Antibody replacements at a helix-and-loop site on ribonuclease R

A phenylalanine on a loop near the start of the target chain is the only aromatic residue in a site otherwise rich in acidic side chains and leucines. The target is ribonuclease R from Gammaproteobacteria, possibly a single domain of it, and the binder is an antibody Fv. All structures and binding effects described here are computational estimates, with no experimental test behind them.

Target sequence: MSKDPFQEREAEKYENPIPSREFILAHLEKREKPASREELAAEMNIQGDEQLEALRRRLRAMERDGQLVFTRRQCYVLPERLDLLAR

Starting design: VH: EVQLVESGGGLVQPGGSLRLSCAASGFSIFAHHISWVRQAPGKGLEWVASIRIYTLKIDYADSVKGRFTISADTSKNTAYLQMNSLRAEDTAVYYCARLVSKEGIFLLWGQGTLVTVSS VL: DIQMTQSPSSLSASVGDRVTITCRASQDITKNLAWYQQKPGKAPKLLIYSASSLLSGVPSRFSGSGSGTDFTLTISSLQPEDFATYYCQQSLSYPLTFGQGTKVEIK

Computed backbone of the complex, before any changes:
């Protein structure tokens, strides 16, 4: 199980940290297929109401910042995956 | 509009240094893989370096290892190529390109910037 | 390192001709092969990836085939805008390497 190389940075900023944006992107790259928020939480072992809400907010912020794409099937995917997909 | 724009090319003497910039717009470099590919005048294409920011993975061609450094500044949405100890054979148009990592292909390219290394 | 060799180095053709360019890898790269078009003074443009997958927006007269070590780019009916230099590129492993190019010129 890989660890978040940015875990210390996150712990310095947040009392109850969740995986960094970098870790989330690396996870999606390894996974390759789109993942729902629930799948990401399970796969990254994120538990607790506060942490799950933090994940939801981080995913929305990453999408707003252009770092993730949210699909109509309510899944997240790396932006590069859409470059080659047929519509 | 999604684009890459290179800058920083020019004339430099052998042994000199230059820093190239690759400014991205319309997408975040944080979630992508940025590469430099060069083309000597009248010659073919040569991959030079790649950076994958969110995994901290950097790769270099053997011909430039130890002399060139690729980096990125996500706050400026810009990648860089620091070129030191330049040689005549480094003379080329330098392209910044976005690598699609699974397929290993260069989908988005900038316009290129010319680096000339000459006495 | 995987060496890529294109053939021919240049060719002359007329509008409407069928053009075939070949690319050979120094080792088995399965279907990890891309084709690019480059016009003078411009950056390369991706045409085909994974040996035979046509990028969206590329005219259907372009096609790619092959697997392993031998690959072909075909232009079924050459158009005036197709006069350019074409490059193959292997995508199996670093260093990513290109063929030396094939210049397609007007006859």
């Amino acid at each position: 199980m890989s660890k978040d190389p940015f875990q210390e940075r996150e712990a310095e900023k947040y009392e109850n940290p969740i995986p960094s944006r970098e870790f989330i992107l690396a996870h999606l790259e390894k996974r390759e297929k789109p993942a729902s928020r629930e799948e990401l939480a399970a796969e990254m072992n994120i538990q607790g109401d506060e942490q799950l809400e933090a994940l939801r907010r981080r995913l929305r912020a990453m999408e707003r910042d252009g770092q993730l794409v949210f699909t109509r099937r309510q899944c997240y995917v790396l932006p590069e995956r859409l470059d080659l997909l047929a519509r | 509009e999604v684009q890459l724009v290179e800058s920083g090319g020019g004339l430099v003497q052998p042994g000199g240094s230059l820093r190239l910039s690759c400014a991205a717009s319309g997408f975040s470099i944080f979630a992508h893989h940025i590469s430099w590919v060069r083309q000597a005048p009248g010659k073919g294409l040569e991959w030079v370096a790649s950076i994958r920011i969110y995994t901290l993975k950097i790769d270099y061609a053997d011909s430039v290892k130890g002399r060139f450094t690729i980096s990125a500044d996500t706050s400026k949405n810009t990648a860089y190529l620091q070129m030191n100890s330049l040689r005549a054979e480094d003379t080329a148009v330098y392209y910044c390109a976005r690598l699609v990592s699974k397929e290993g292909i260069f989908l988005l390219w900038g316009q290129g910037t010319l680096v000339t290394v000459s006495s | 390192d995987i060496q890529m060799t294109q053939s021919p180095s240049s060719l002359s053709a007329s509008v409407g001709d069928r053009v075939t360019i070949t690319c050979r890898a120094s080792q088995d790269i399965t279907k990890n092969l891309a084709w690019y078009q480059q016009k003078p003074g411009k950056a390369p443009k991706l045409l085909i990836y994974s040996a035979s997958s046509l990028l969206s927006g590329v005219p259907s007269r372009f096609s790619g085939s092959g697997s392993g070590t031998d690959f072909t780019l075909t232009i079924s009916s050459l158009q005036p805008e197709d006069f350019a230099t074409y490059y193959c590129q292997q995508s199996l492993s670093y260093p990513l390497t290109f063929g030396q190019g094939t210049k397609v010129e007007i006859k």

Numbering runs sequentially along each chain and follows no antibody scheme. Binder residues are marked heavy or light. Each variant is made from the running best, initially the starting design, and compared with it.

Q: What follows from H to Y at position 32, in heavy CDR-H1?

A: Predicted affinity decreases. Heavy H32 lies against target P79 and E80, whereas the variant has no reliable docking arrangement. The larger tyrosine ring may fit poorly there. The starting design stays.

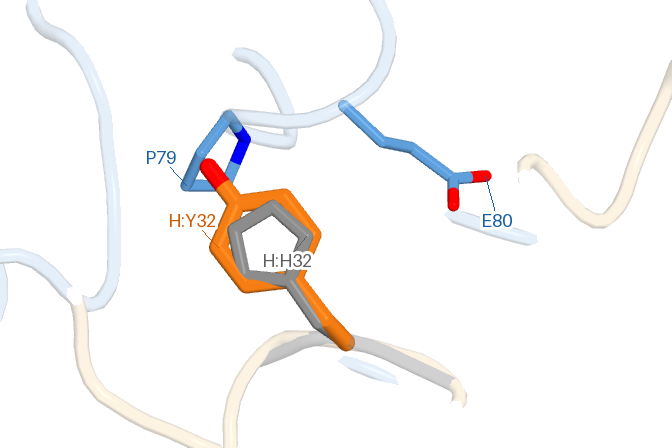
Heavy H to Y at position 32, overlaid on the earlier pose near target P79 and E80, with the old side chain gray, the new one orange and target residues blue. In every panel, a dashed line is a polar contact in that particular model; the text follows the consensus of the predictions, so the two can differ.

Q: What about F to Y at position 30 in heavy CDR-H1, together with Y to F at position 54 in heavy CDR-H2?

A: The pair ranks lower and is dropped. Heavy F30 rests on target R21, E22, L25 and Q67. Heavy Y54 covers target E22, L25, A26 and E29, and hydrogen-bonds to E29. The variant adds a hydroxyl to one ring and removes the hydrogen-bonding hydroxyl from the other. Its pose is uncertain, and either replacement could be responsible.

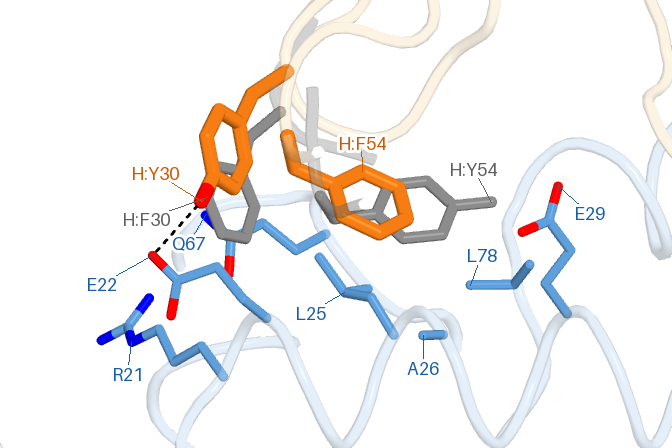
Heavy F to Y at position 30 and Y to F at position 54, with target R21, E22, L25, A26, E29 and Q67.

Q: How does Y to V at position 54 of the heavy chain fare?

A: Predicted binding is much weaker, so tyrosine stays. No dependable pose emerges. Valine is probably too short to cover the target helix from E22 to E29, and its side chain cannot hydrogen-bond to E29.

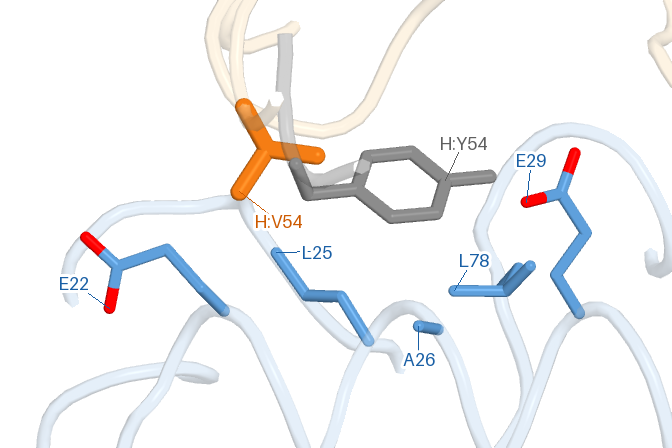
Heavy Y to V at position 54, beside target E22, L25, A26 and E29.

Q: What does Y to R at position 54 of the heavy chain do?

A: It is expected to reduce affinity sharply and is discarded. Arginine could in principle pair with target E22 or E29, but the complex cannot be placed with confidence. A flexible, charged chain may be a poor substitute for a ring lying over target L25 and A26.

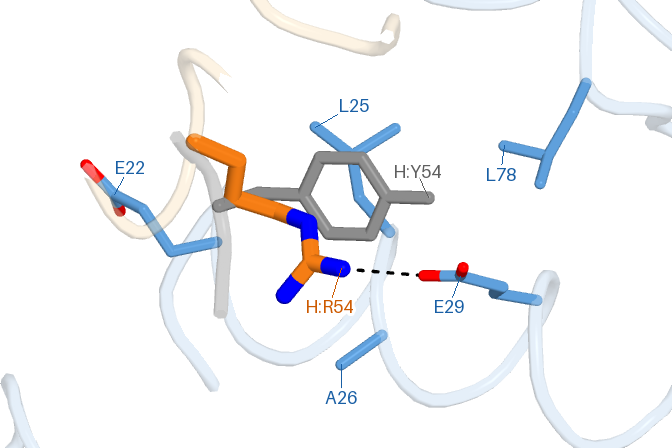
Heavy Y to R at position 54, beside target E22, L25, A26 and E29.

Q: What is the effect of I to L at position 105, in heavy CDR-H3?

A: The replacement is predicted to be tolerated, with no clear gain. Isoleucine only grazes target L84, while leucine packs against it. Heavy V100 also gains contact with target D83, but heavy E103 loses its salt bridge to target R81. These changes may offset one another, and the starting design remains the running best.

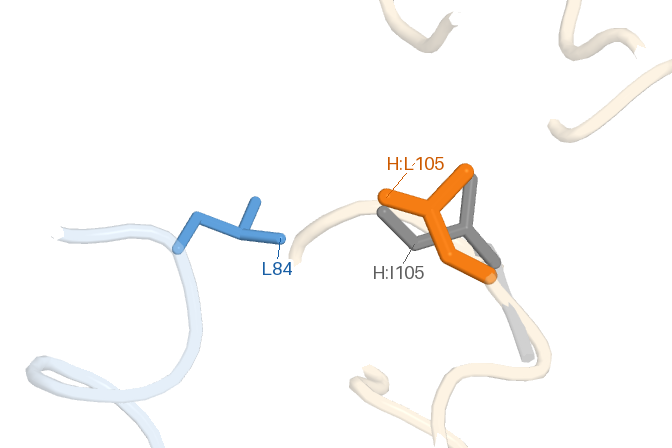
Heavy I to L at position 105, next to target L84.

Q: How do S to G at position 28 in heavy CDR-H1 and R to W at position 52 in heavy CDR-H2 perform together?

A: This variant ranks far lower and is set aside. Heavy S28 merely brushes target D65, G66 and Q67, while heavy R52 forms a salt bridge with target E29. Tryptophan removes that positive charge and adds bulk, and glycine may loosen its loop. No trustworthy pose results, and the two effects cannot be separated.

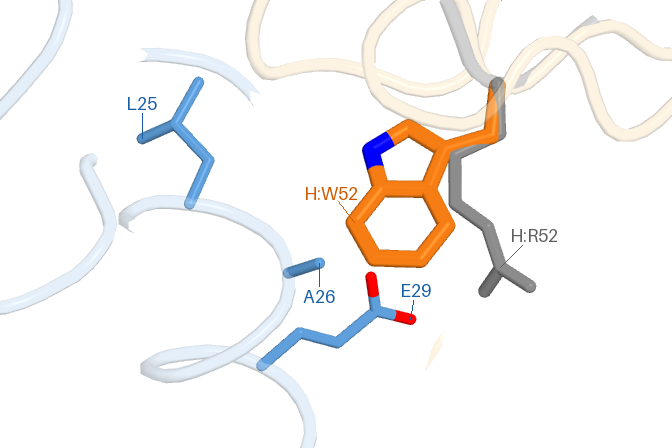
Heavy R to W at position 52, overlaid on the earlier pose near target L25, A26 and E29.

Q: What happens with F to P at position 30 of the heavy chain?

A: Proline is predicted to be severely damaging and is not kept. The packing on target R21, E22, L25 and Q67 gives way to an unresolved pose. Proline likely lacks the reach for this patch, and it may distort the backbone here.

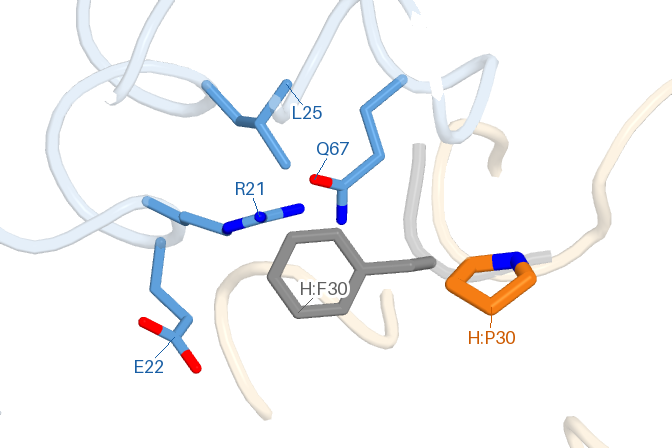
Heavy F to P at position 30, facing target R21, E22, L25 and Q67.

Q: What comes of R to K at position 52 of the heavy chain?

A: Predicted affinity increases, and this variant becomes the running best. Like arginine, lysine packs against target E29 and forms a salt bridge with it. Its slimmer tip may fit more easily, though the unchanged contacts do not explain the gain.

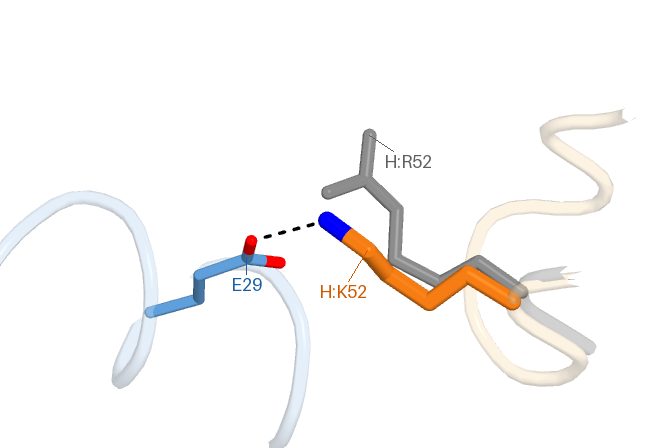
Heavy R to K at position 52, with target E29.

Q: How does L to Q at position 56, in heavy CDR-H2, compare?

A: Predicted binding is essentially unchanged, and leucine is retained. Heavy L56 touches target F6, while the polar glutamine makes no lasting target contact. This hydrophobic contact therefore seems to contribute little.

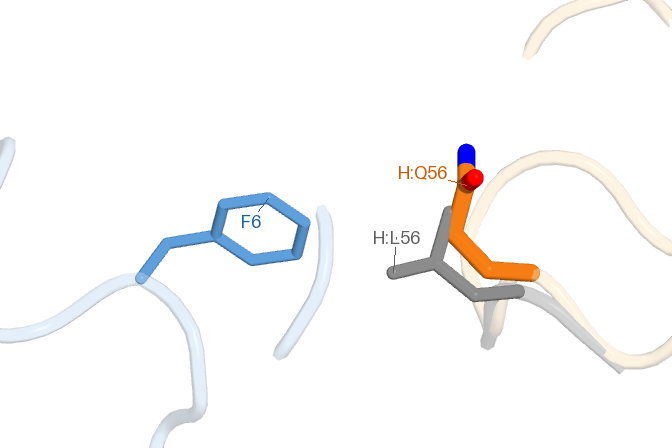
Heavy L to Q at position 56, near target F6.

Q: What about S to T at position 56, in light CDR-L2?

A: It ranks about level with the running best, which stays. Serine contacts target A86, and the slightly larger threonine contacts target R87 instead. The end of the target chain appears to accept either small polar residue.

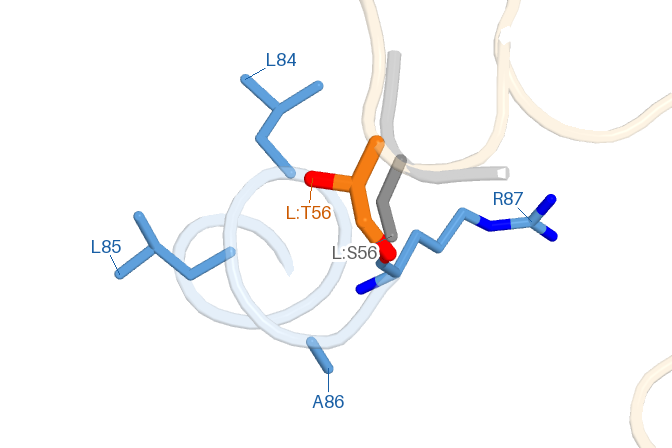
Light S to T at position 56, alongside target L84, L85, A86 and R87.

Q: What results from E to D at position 103, in heavy CDR-H3?

A: Predicted binding is weaker, so glutamate stays. Heavy E103 forms a salt bridge with target R81 and packs against target L84. Aspartate keeps the charge, yet loses the bridge and only skims L84, probably because it is one methylene shorter.

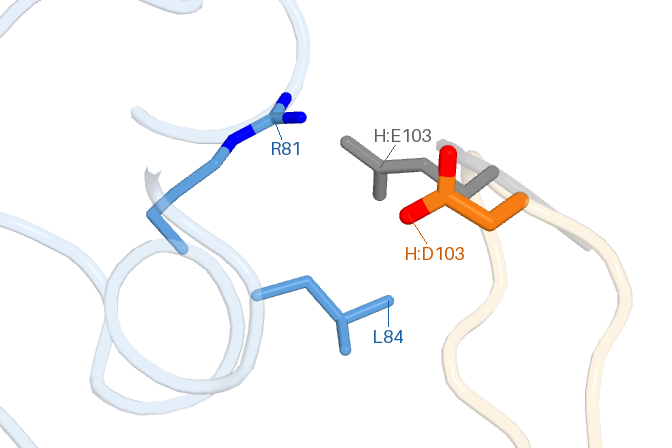
Heavy E to D at position 103, with target R81 and L84.

Q: What is the outcome of A to I at position 31 in heavy CDR-H1 plus L to K at position 107 in heavy CDR-H3?

A: Predicted affinity decreases greatly, and neither is carried forward. Heavy A31 sits against target Q67 and P79, and heavy L107 against target D83. Isoleucine may crowd the first spot, or lysine may disrupt packing at the second despite the nearby acid. With no credible pose, the cause remains open.

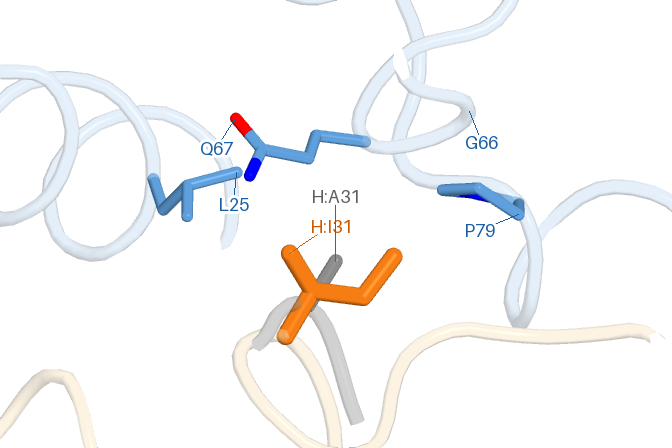
Heavy A to I at position 31, among target L25, G66, Q67 and P79.

Q: How does E to L at position 103 of the heavy chain fare alongside Y to N at position 49 of the light framework?

A: Together they are expected to reduce affinity, and the running best is unchanged. Heavy L103 still packs on target L84 but cannot form the salt bridge to target R81. Light Y49 also packs on L84, whereas asparagine leaves it and makes only a glancing contact with target R87. Either loss could matter.

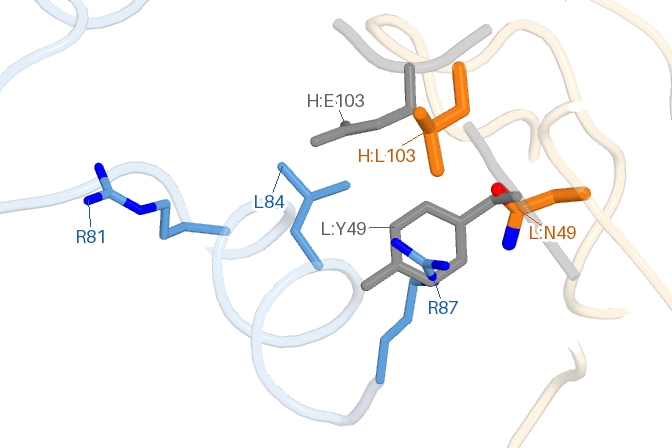
Heavy E to L at position 103 and light Y to N at position 49, with target R81, L84 and R87.

Q: What follows from Y to I at position 54 of the heavy chain?

A: The variant ranks much lower and is dropped. Like valine and arginine here, isoleucine yields no convincing pose. Hydrophobicity alone seems insufficient, which suggests that this helix favors tyrosine's flat ring combined with its hydrogen bond to target E29.

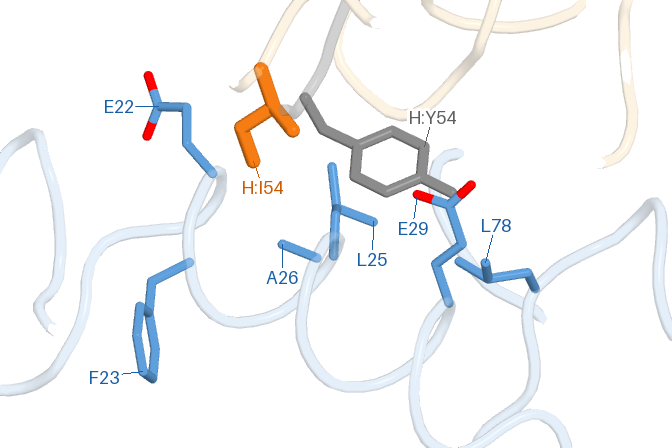
Heavy Y to I at position 54, beside target E22, L25, A26 and E29.

Q: What does S to E at position 101, in heavy CDR-H3, do?

A: It is predicted to be damaging, and serine is kept. Heavy S101 hydrogen-bonds to target E80 through both backbone and side chain. Glutamate loses these bonds and brings a negative charge close to target E29, where repulsion is likely. A new hydrogen bond from heavy H33 to target E80 and new packing of heavy L107 on target L84 apparently fail to compensate.

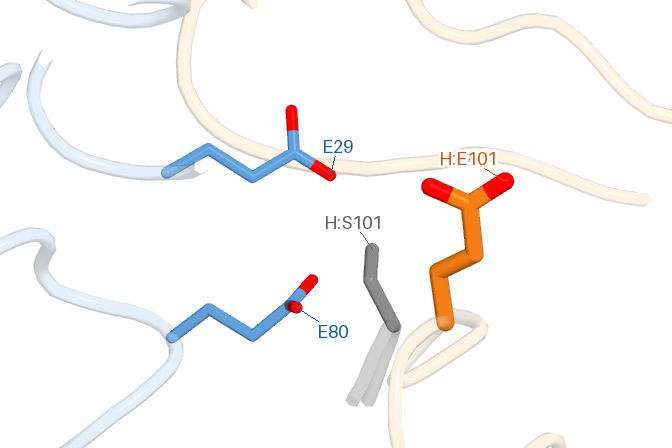
Heavy S to E at position 101, with target E29 and E80.

Q: What is the effect of F to L at position 30 of the heavy chain?

A: Predicted binding is stronger, making this the running best. Leucine preserves the packing on target R21, E22, L25 and Q67. Heavy S28 now packs against and hydrogen-bonds to target Q67, and heavy A31 reaches target L25, although heavy H32 loses touch with target P79. Leucine may let the loop settle more closely than an aromatic ring does, while offering reach that proline lacks.

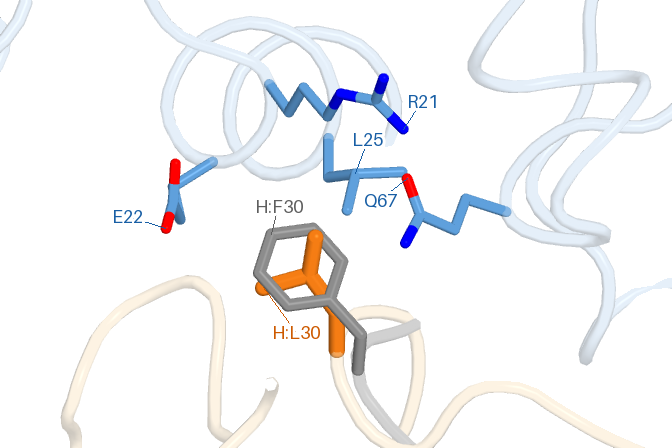
Heavy F to L at position 30, facing target R21, E22, L25 and Q67.

Q: What comes of A to P at position 31 of the heavy chain with Y to F at position 94 in light CDR-L3?

A: The pair is expected to enhance affinity, and both are carried forward. Proline keeps alanine's contacts with target L25, Q67 and P79, while neither residue at light position 94 steadily touches the target. Heavy K102 gains a backbone hydrogen bond to target E80, as heavy H32 stops packing on E80 and heavy S101 loses its side-chain bond to it. The compact proline may stiffen the loop favorably, but neither replacement is tested alone, so the credit cannot be assigned.

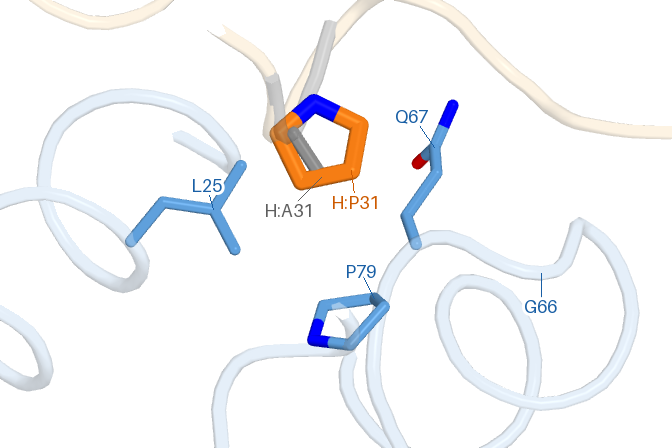
Heavy A to P at position 31, among target L25, G66, Q67 and P79.

That variant is the best overall. It carries heavy L30, P31 and K52 and light F94, has a confidently modeled interface, and ranks far higher than the start in predicted binding.

Final design: VH: EVQLVESGGGLVQPGGSLRLSCAASGFSILPHHISWVRQAPGKGLEWVASIKIYTLKIDYADSVKGRFTISADTSKNTAYLQMNSLRAEDTAVYYCARLVSKEGIFLLWGQGTLVTVSS VL: DIQMTQSPSSLSASVGDRVTITCRASQDITKNLAWYQQKPGKAPKLLIYSASSLLSGVPSRFSGSGSGTDFTLTISSLQPEDFATYYCQQSLSFPLTFGQGTKVEIK

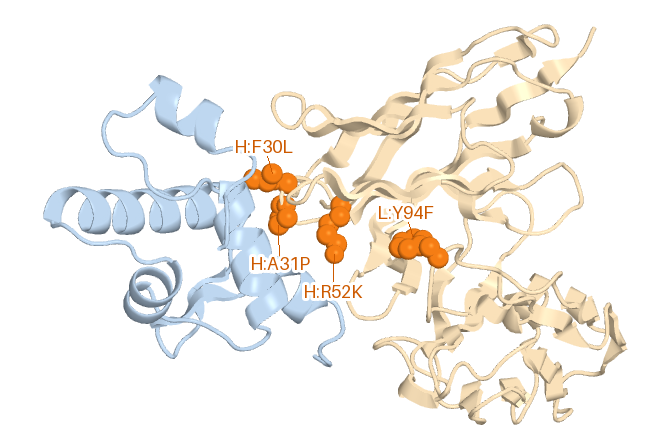
The whole final complex, with the target pale blue, the binder pale orange and side chains that differ from the start as orange spheres.

The predictions favor a binder that covers the target helix from R21 to E29, along with neighboring Q67. They prefer leucine at heavy 30, tyrosine at heavy 54 and a positive charge at heavy 52, with lysine ahead of arginine as a partner for target E29. A compact alanine or proline suits heavy 31, and histidine is preferred to tyrosine at heavy 32.

Farther along the target, the models favor serine at heavy 101, with backbone hydrogen bonds from heavy 101 and 102 to target E80. Heavy R98 pairs with target D83, although it is never varied. Target L84 is covered by heavy E103, I105 and L107 and light Y49. Glutamate is the preferred residue at heavy 103, even though its bridge to target R81 is absent from the final model. Position 56 in each chain tolerates the replacement tried.

The predictions argue against giving up tyrosine at heavy 54, placing proline at heavy 30, shortening heavy 103, or bringing a negative charge near target E29 from heavy 101.